# A nanobody against an XRE family regulator

The target is an XRE family transcriptional regulator from an unclassified Mesorhizobium, or possibly one domain of it. The site spans short strands, a helix and a loop near the C-terminus.

Target sequence: MDSPNTYEIAPPRDVRGRHIRAARILLDWTKARAAQECGVGVNTIGRFEEGLEKLTSRTVGAIVRTFEANGVMFVRADVGAGVFLRNTLDGE

Starting nanobody: EVQLVESGGGLVQTGDSLRLSCAASGSSVPIWEMAWFRQAPGKQRELVARVFFNGIINYADFAKVRFTISRDTAKQTVYLQMSSLRPEDTAVYYCAVKELFSNYWGQGTQVTVSS

Computed backbone of the complex, before any changes:
């Protein structure tokens, strides 16, 4: 199977609540921990993850940047969207 | 396929400075991490410094004070500014690049610090 020819780091506007849930699980964070790290309410994170609440682009951006600072990469490609928890060149 | 071109190594005296460069070319996808590693004779290869796509930098403890990593994203080039060099910094310095699915390593550049 061929790899995608290209992919890019997803702009925050393309990150969905399901991707945030995946990122949180990859980090082994509770919703409470995610809310604390992102500076938002626990219900806000929970509702966003479920697709039940639209957030401002500023708030989504802050959430995305928080996960990225903790090693998450949100990826957009022709084959779809993905969420990775980074490995480093030396395995750390 | 990514090609890495390292430069800036050489023979210097204790207390001197050197700037290493590594230009990455041939990548059609984002580079996740660019890094410098070093390997002294008889030792395991070790991280010196790395920079991630979002600008976060990690340094090894021995490098925190004396070395600075920086990146020119437009040129896909990473630099290592080494100051106050000591004989124990003598090593082959390797540039390395991580894409999402592939890692690439340079051939290395020798840095030798004499007293």
């Amino acid at each position: 199977m061929d790899s995608p020819n290209t992919y890019e780091i997803a702009p925050p506007r393309d990150v969905r609540g399901r991707h945030i849930r995946a990122a949180r699980i990859l980090l082994d964070w509770t919703k409470a921990r995610a809310a604390q790290e992102c500076g938002v309410g626990v219900n806000t994170i929970g509702r966003f993850e479920e697709g039940l609440e639209k957030l401002t682009s500023r708030t989504v951006g802050a959430i995305v940047r928080t996960f990225e600072a903790n090693g998450v990469m949100f990826v957009r490609a022709d084959v779809g969207a993905g969420v990775f928890l980074r490995n480093t060149l030396d395995g750390e | 396929e990514v090609q890495l071109v390292e430069s800036g190594g050489g023979l210097v005296q204790t207390g001197d400075s050197l700037r290493l460069s590594c230009a990455a070319s041939g990548s059609s996808v984002p580079i996740w991490e660019m890094a410098w590693f070093r390997q002294a004779p008889g030792k395991q290869r070790e991280l010196v410094a790395r920079v991630f796509f979002n600008g976060i930098i990690n340094y090894a403890d021995f490098a925190k004070v004396r070395f600075t990593i920086s990146r020119d994203t437009a040129k896909q080039t990473v630099y290592l500014q080494m100051s106050s060099l000591r004989p124990e910094d003598t090593a082959v310095y390797y540039c390395a690049v991580k894409e999402l699915f592939s890692n690439y390593w340079g051939q290395g550049t020798q840095v030798t610090v004499s007293s």

Every structure and binding outcome here was predicted, not measured. Numbering runs sequentially along each chain, without an antibody scheme. Three-letter residue names belong to the target, while nanobody residues are spelled out. Each candidate was built from and compared with the template, the best design up to that point.

## Contacts with the target's Leu89 and Phe84

The first candidate changed glutamate 33 to glutamine. This CDR1 glutamate lay against the target's Thr88 and Leu89 and hydrogen-bonded to the Leu89 backbone. The predicted effect was negative, and the complex could not be modelled reliably. The two side chains have similar shapes, so the charge may have mattered in this template.

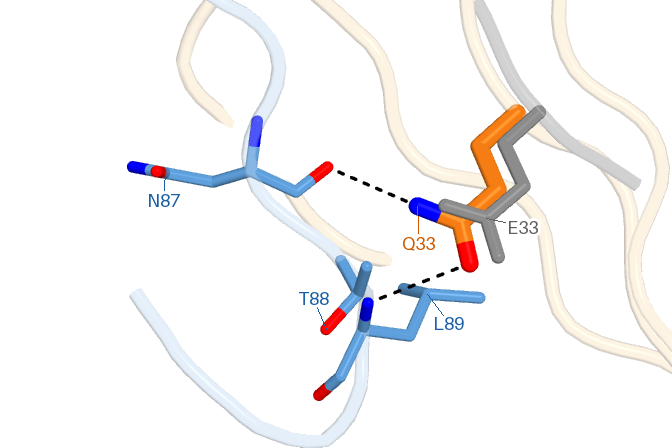
Glutamate 33 to glutamine near Thr88 and Leu89, with the old side chain gray, the new one orange and target residues blue. Throughout, dashed lines are the polar contacts of just the one model drawn; some don't hold up in repeat predictions, and the text doesn't count them.

The mutation of asparagine 103 to leucine altered a CDR3 contact with Leu89. It was predicted to be harmful and left the nanobody's placement uncertain. Although its partner was hydrophobic, this position may prefer a polar group.

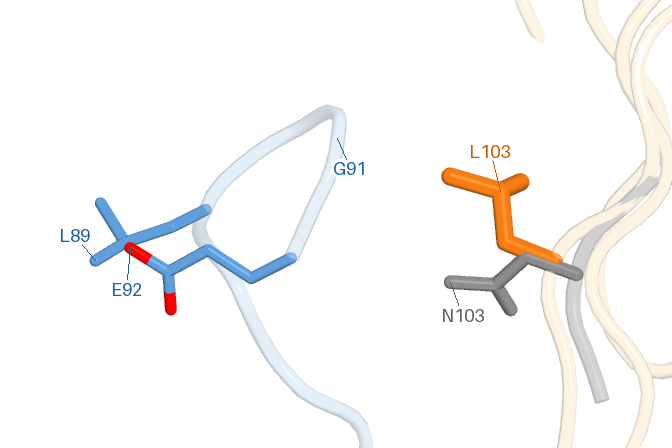
Asparagine 103 to leucine near Leu89, Gly91 and Glu92.

Changing phenylalanine 101 to asparagine removed a ring that rested on the target's Phe84. The candidate was predicted to bind worse, with no dependable docking. A small amide probably could not replace the aromatic contact.

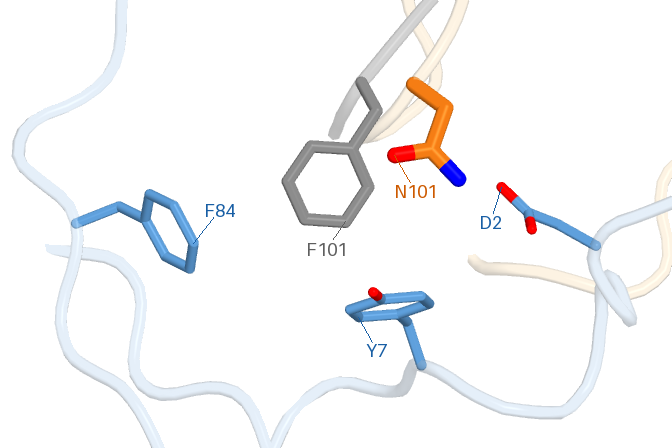
Phenylalanine 101 to asparagine near Tyr7 and Phe84.

## The target's strand from Tyr7 to Ile9

One candidate combined proline 30 to lysine, glutamate 99 to aspartate and leucine 100 to tryptophan. The proline covered Tyr7, Glu8 and Ile9, and the glutamate grazed Tyr7. The leucine touched Tyr7 and Phe84, and its backbone hydrogen-bonded to Tyr7. Predicted binding was weaker, and no clear arrangement emerged. Lost rigidity or added bulk could have been responsible.

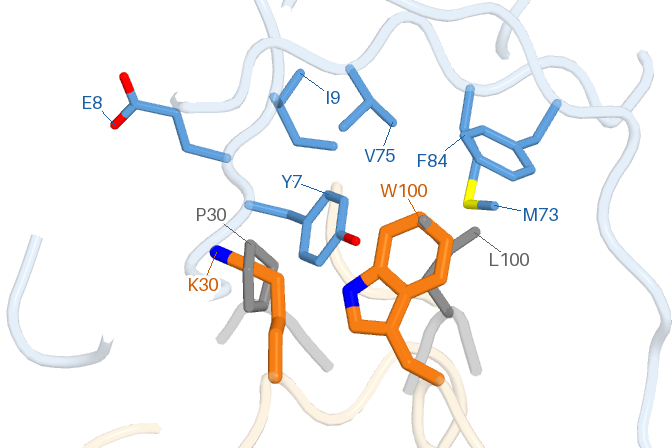
Leucine 100 to tryptophan and proline 30 to lysine near Tyr7, Ile9 and Phe84.

Next came proline 30 to isoleucine, phenylalanine 53 to proline and glutamate 99 to tyrosine. Besides altering the same strand contacts at 30 and 99, this removed a CDR2 ring touching Ile9 and Glu68. The predicted effect was negative, with an unresolved binding mode. Removing one proline and adding another may have reshaped two loops.

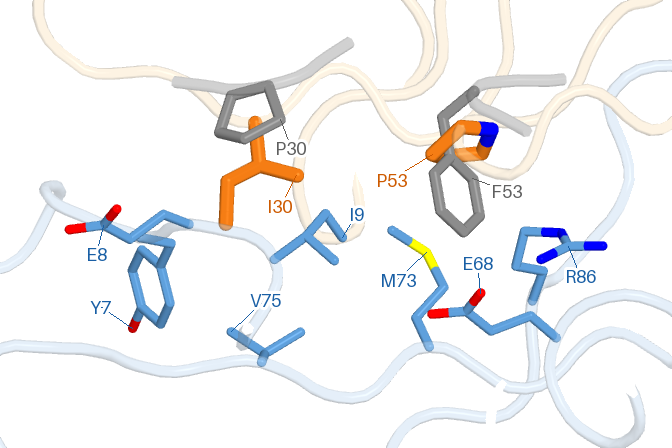
Proline 30 to isoleucine and phenylalanine 53 to proline near Tyr7, Ile9 and Glu68.

Leucine 100 to valine shortened the side chain that met Tyr7 and Phe84. This was predicted to be harmful, and the model was too uncertain to assign contacts. Valine perhaps lacked the necessary reach.

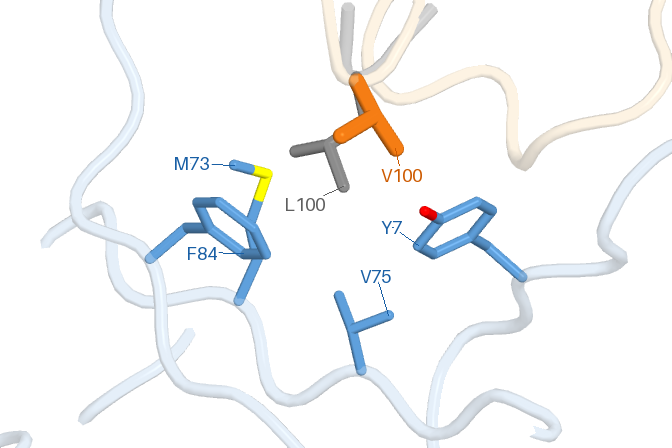
Leucine 100 to valine near Tyr7, Met73 and Phe84.

## The target's surface between Glu68 and Leu89

Glutamate 33 to phenylalanine, alanine 35 to serine and phenylalanine 53 to leucine were tested together. The glutamate had contacted Thr88 and Leu89, the alanine had brushed Leu89, and the phenylalanine had spanned Ile9 and Glu68. The candidate was predicted to bind more weakly and had no credible placement. A ring at 33 could not supply glutamate's polar interactions, although the other mutations may have contributed.

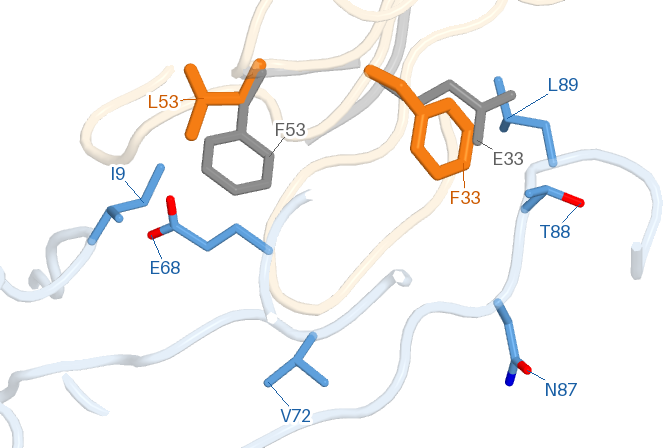
Phenylalanine 53 to leucine and glutamate 33 to phenylalanine, overlaid on the template's pose near Ile9, Glu68 and Leu89.

Another candidate carried tryptophan 32 to histidine, phenylalanine 52 to glutamine and asparagine 54 to arginine. The tryptophan lay on Met73 and Arg86, the phenylalanine lay on Arg86 and Thr88, and the asparagine hydrogen-bonded to the Glu68 backbone. Binding was predicted to be worse, with the docking in doubt. Replacing two large aromatics plausibly cost packing surface.

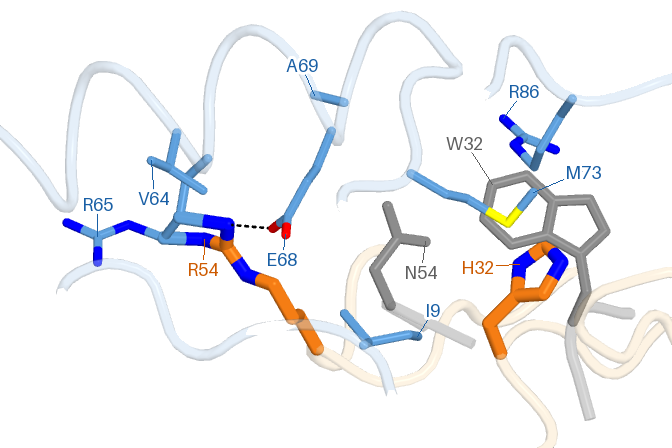
Tryptophan 32 to histidine and asparagine 54 to arginine near Glu68, Met73 and Arg86.

Glutamate 33 to asparagine, phenylalanine 52 to asparagine and asparagine 103 to isoleucine all altered residues facing the loop at Arg86, Thr88 and Leu89. Their predicted effect was negative, and no trustworthy complex resulted. Shorter side chains at 33 and 52 may have fallen short of the loop, but their effects could not be separated from that at 103.

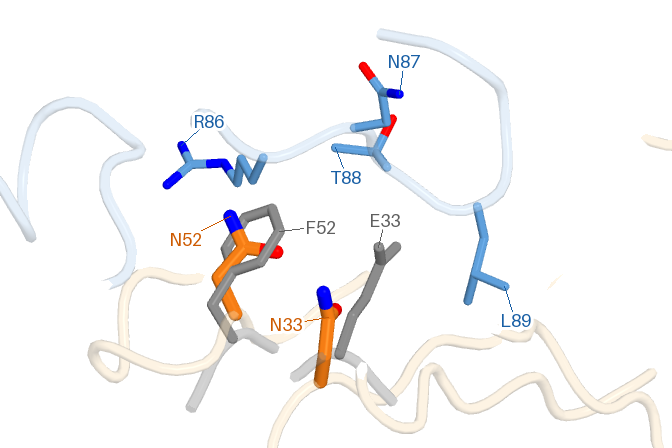
Glutamate 33 and phenylalanine 52, each changed to asparagine, overlaid on the template's pose near Arg86, Thr88 and Leu89.

Phenylalanine 52 to tyrosine came with glutamate 99 to proline and phenylalanine 101 to methionine. The original residues touched Arg86 and Thr88, grazed Tyr7 and rested on Phe84, respectively. The set was predicted to be harmful, leaving the orientation unsettled. Proline might have distorted CDR3, which also lost an aromatic ring.

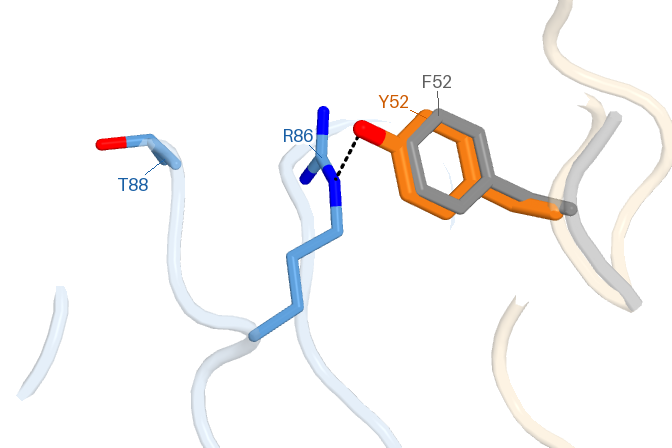
Phenylalanine 52 to tyrosine near Arg86 and Thr88.

## CDR3 and the target's strands

Leucine 100 to glycine deleted the side chain lying against Tyr7 and Phe84. The candidate was predicted to bind worse and could not be placed with confidence. As with valine, too little hydrophobic surface probably remained.

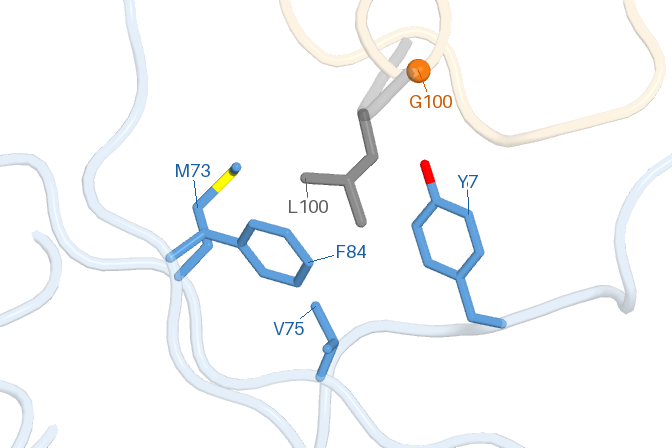
Leucine 100 to glycine near Tyr7, Met73 and Phe84.

Isoleucine 56 to alanine, lysine 98 to glutamine and leucine 100 to isoleucine were introduced together. The original residues touched Ala69, Asn87 and Leu89, and Tyr7 and Phe84, respectively. The predicted effect was positive, and this candidate became the template.

Glutamine 98 hydrogen-bonded to Arg86 and the Asn87 backbone while still touching Leu89. Isoleucine 100 settled against Met73 and Val75, and alanine 56 made no consistent contact. Glutamate 33 gave up Thr88 and its backbone hydrogen bond but formed a salt bridge with Arg86. Tryptophan 32 reached Glu68, and phenylalanine 101 reached Tyr7. Removing a positive charge near Arg86 may have helped, though no mutation was tested alone.

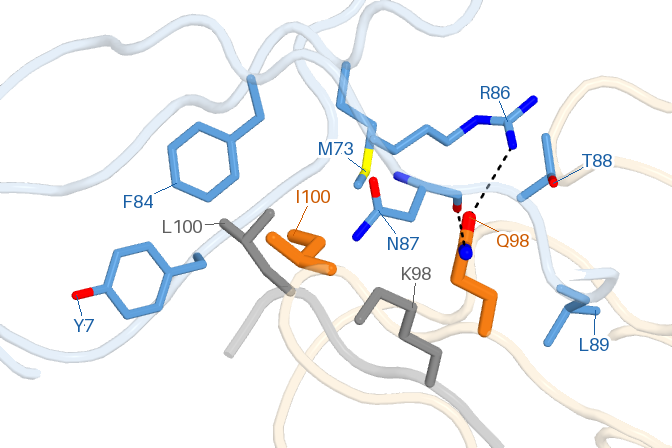
Leucine 100 to isoleucine and lysine 98 to glutamine near Met73, Arg86, Asn87 and Leu89.

Glutamate 99 to alanine trimmed a residue that now only skimmed Met73. This was predicted to be helpful and was carried forward. The alanine also only skimmed Met73, while valine 29 lost contact with Tyr7 and proline 30 with Ile9. These contacts did not explain the gain.

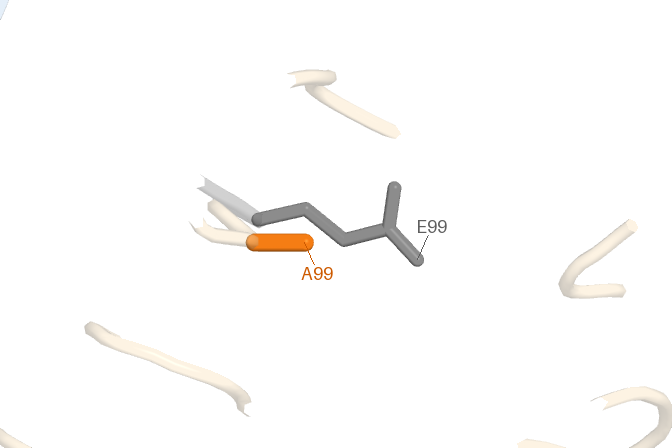
Glutamate 99 to alanine, with no target residue close enough to be drawn.

## CDR2 and the helix bearing the target's Glu68

The next candidate joined glutamate 33 to glutamine, asparagine 54 to leucine and asparagine 103 to aspartate. The glutamate held the salt bridge with Arg86 and touched Leu89. Asparagine 54 now had little contact with Glu68, and asparagine 103 rested on Leu89. The candidate was predicted to bind more tightly and replaced the template.

Leucine 54 nestled against Pro12, Val64, Arg65 and Glu68, with a backbone hydrogen bond to Glu68, and phenylalanine 52 gained contacts with Glu68 and Ala69. Glutamine 33 kept only Leu89, while aspartate 103 took over the salt bridge. That transfer, or the new helix packing, may explain why a mutation predicted to be harmful in the starting design was tolerated here.

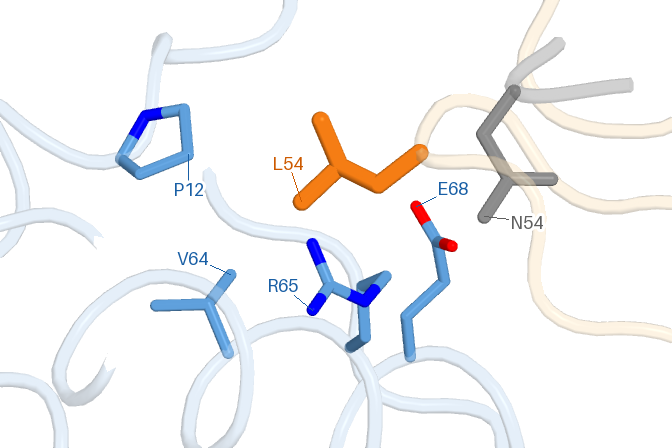
Asparagine 54 to leucine near Pro12, Val64, Arg65 and Glu68.

Asparagine 58 to lysine changed a residue at the fringe of Ala69. The predicted effect was strongly negative, and the complex lost its defined arrangement. So slight an original contact did not account for this, although a long, positive side chain may have been unwelcome near the target's arginines.

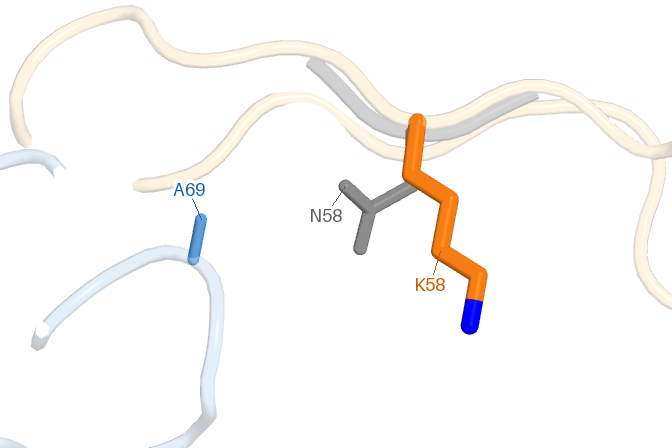
Asparagine 58 to lysine, overlaid on the template's pose near Ala69.

Phenylalanine 53 to asparagine replaced a residue that touched Ile9 and hydrogen-bonded to Glu68 through its backbone. The candidate was predicted to bind better and became the template. Asparagine kept the Ile9 contact and hydrogen-bonded to Glu68 through its side chain. An amide probably suited this acidic neighbor better than a nonpolar ring did.

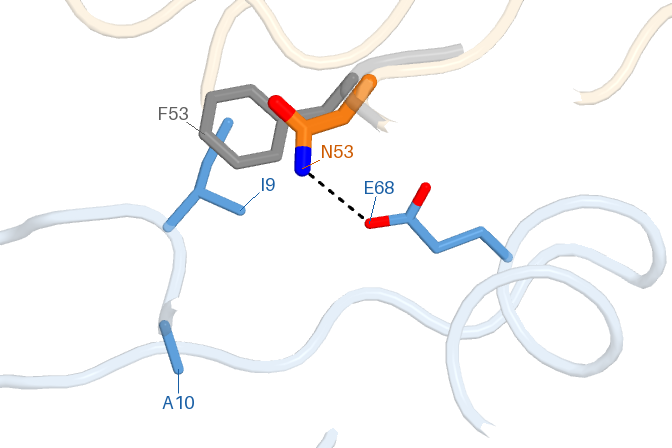
Phenylalanine 53 to asparagine near Ile9, Ala10 and Glu68.

## Packing around the target's Ile9

Proline 30 to methionine was combined with phenylalanine 52 to tryptophan and glycine 55 to proline. The proline touched Ile9, the phenylalanine lay on Glu68 and Ala69, and the glycine just reached Arg65. Predicted binding was much weaker, with no reliable model of the complex. A larger ring or a stiffer turn may have disrupted CDR2, and CDR1 lost its proline as well.

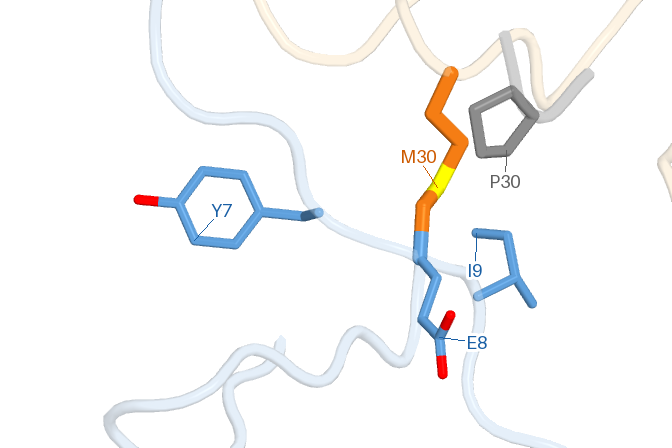
Proline 30 to methionine near Tyr7, Glu8 and Ile9.

Isoleucine 100 to phenylalanine enlarged a residue that by now contacted Tyr7, Glu8, Ile9 and Met73, with a backbone hydrogen bond to Arg86. It was predicted to be very harmful. The ring kept all these contacts and added Val75, so lost contacts were not the explanation. It may have fitted the space poorly.

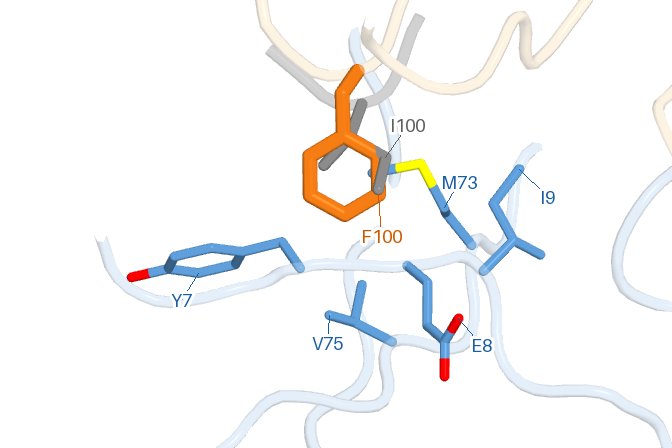
Isoleucine 100 to phenylalanine near Tyr7, Ile9, Met73 and Val75.

## The whole interface

The best design was the template that gained asparagine 53. It also carried glutamine 33, leucine 54, alanine 56, glutamine 98, alanine 99, isoleucine 100 and aspartate 103. It was predicted to bind far better than the starting nanobody, and its interface was modelled with confidence.

Final nanobody: EVQLVESGGGLVQTGDSLRLSCAASGSSVPIWQMAWFRQAPGKQRELVARVFNLGAINYADFAKVRFTISRDTAKQTVYLQMSSLRPEDTAVYYCAVQAIFSDYWGQGTQVTVSS

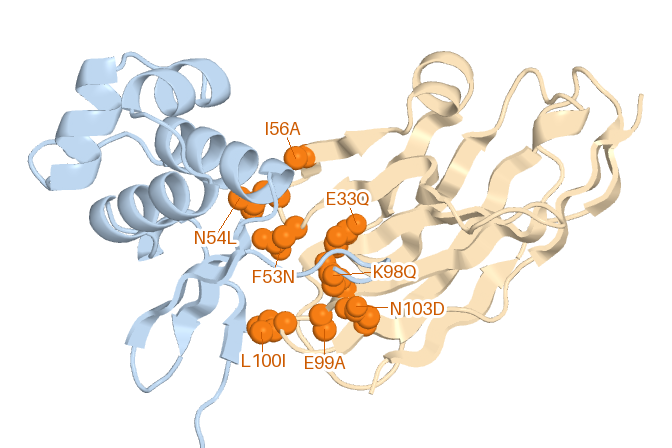
The final complex, with the target pale blue, the nanobody pale orange and side chains that differ from the start as orange spheres.

Along the target's strands, the predictions favored a medium-sized hydrophobic residue at 100, with isoleucine in the best design, flanked by small alanine 99 and aromatic phenylalanine 101. Tryptophan 32 spanned Ile9, Glu68, Met73 and Arg86, and proline 30 touched Ile9. Against the helix, the favored design had a ring at 52, an amide at 53 for Glu68 and leucine at 54. At the loop, it offered Arg86 an acidic partner at 103 and backbone hydrogen bonds from CDR3, while neutral glutamine 98 bonded to the Asn87 backbone and joined glutamine 33 around Leu89. The mutations at 33, 54, 56, 98, 100 and 103 were favored only as parts of combinations.

The predictions disfavored glycine, valine or phenylalanine at 100, asparagine at 101, leucine at 103 and lysine at 58. They also cautioned against removing the charge at 33 on its own. Replacing proline 30, tryptophan 32 or phenylalanine 52 looked risky, although each was changed only alongside other mutations.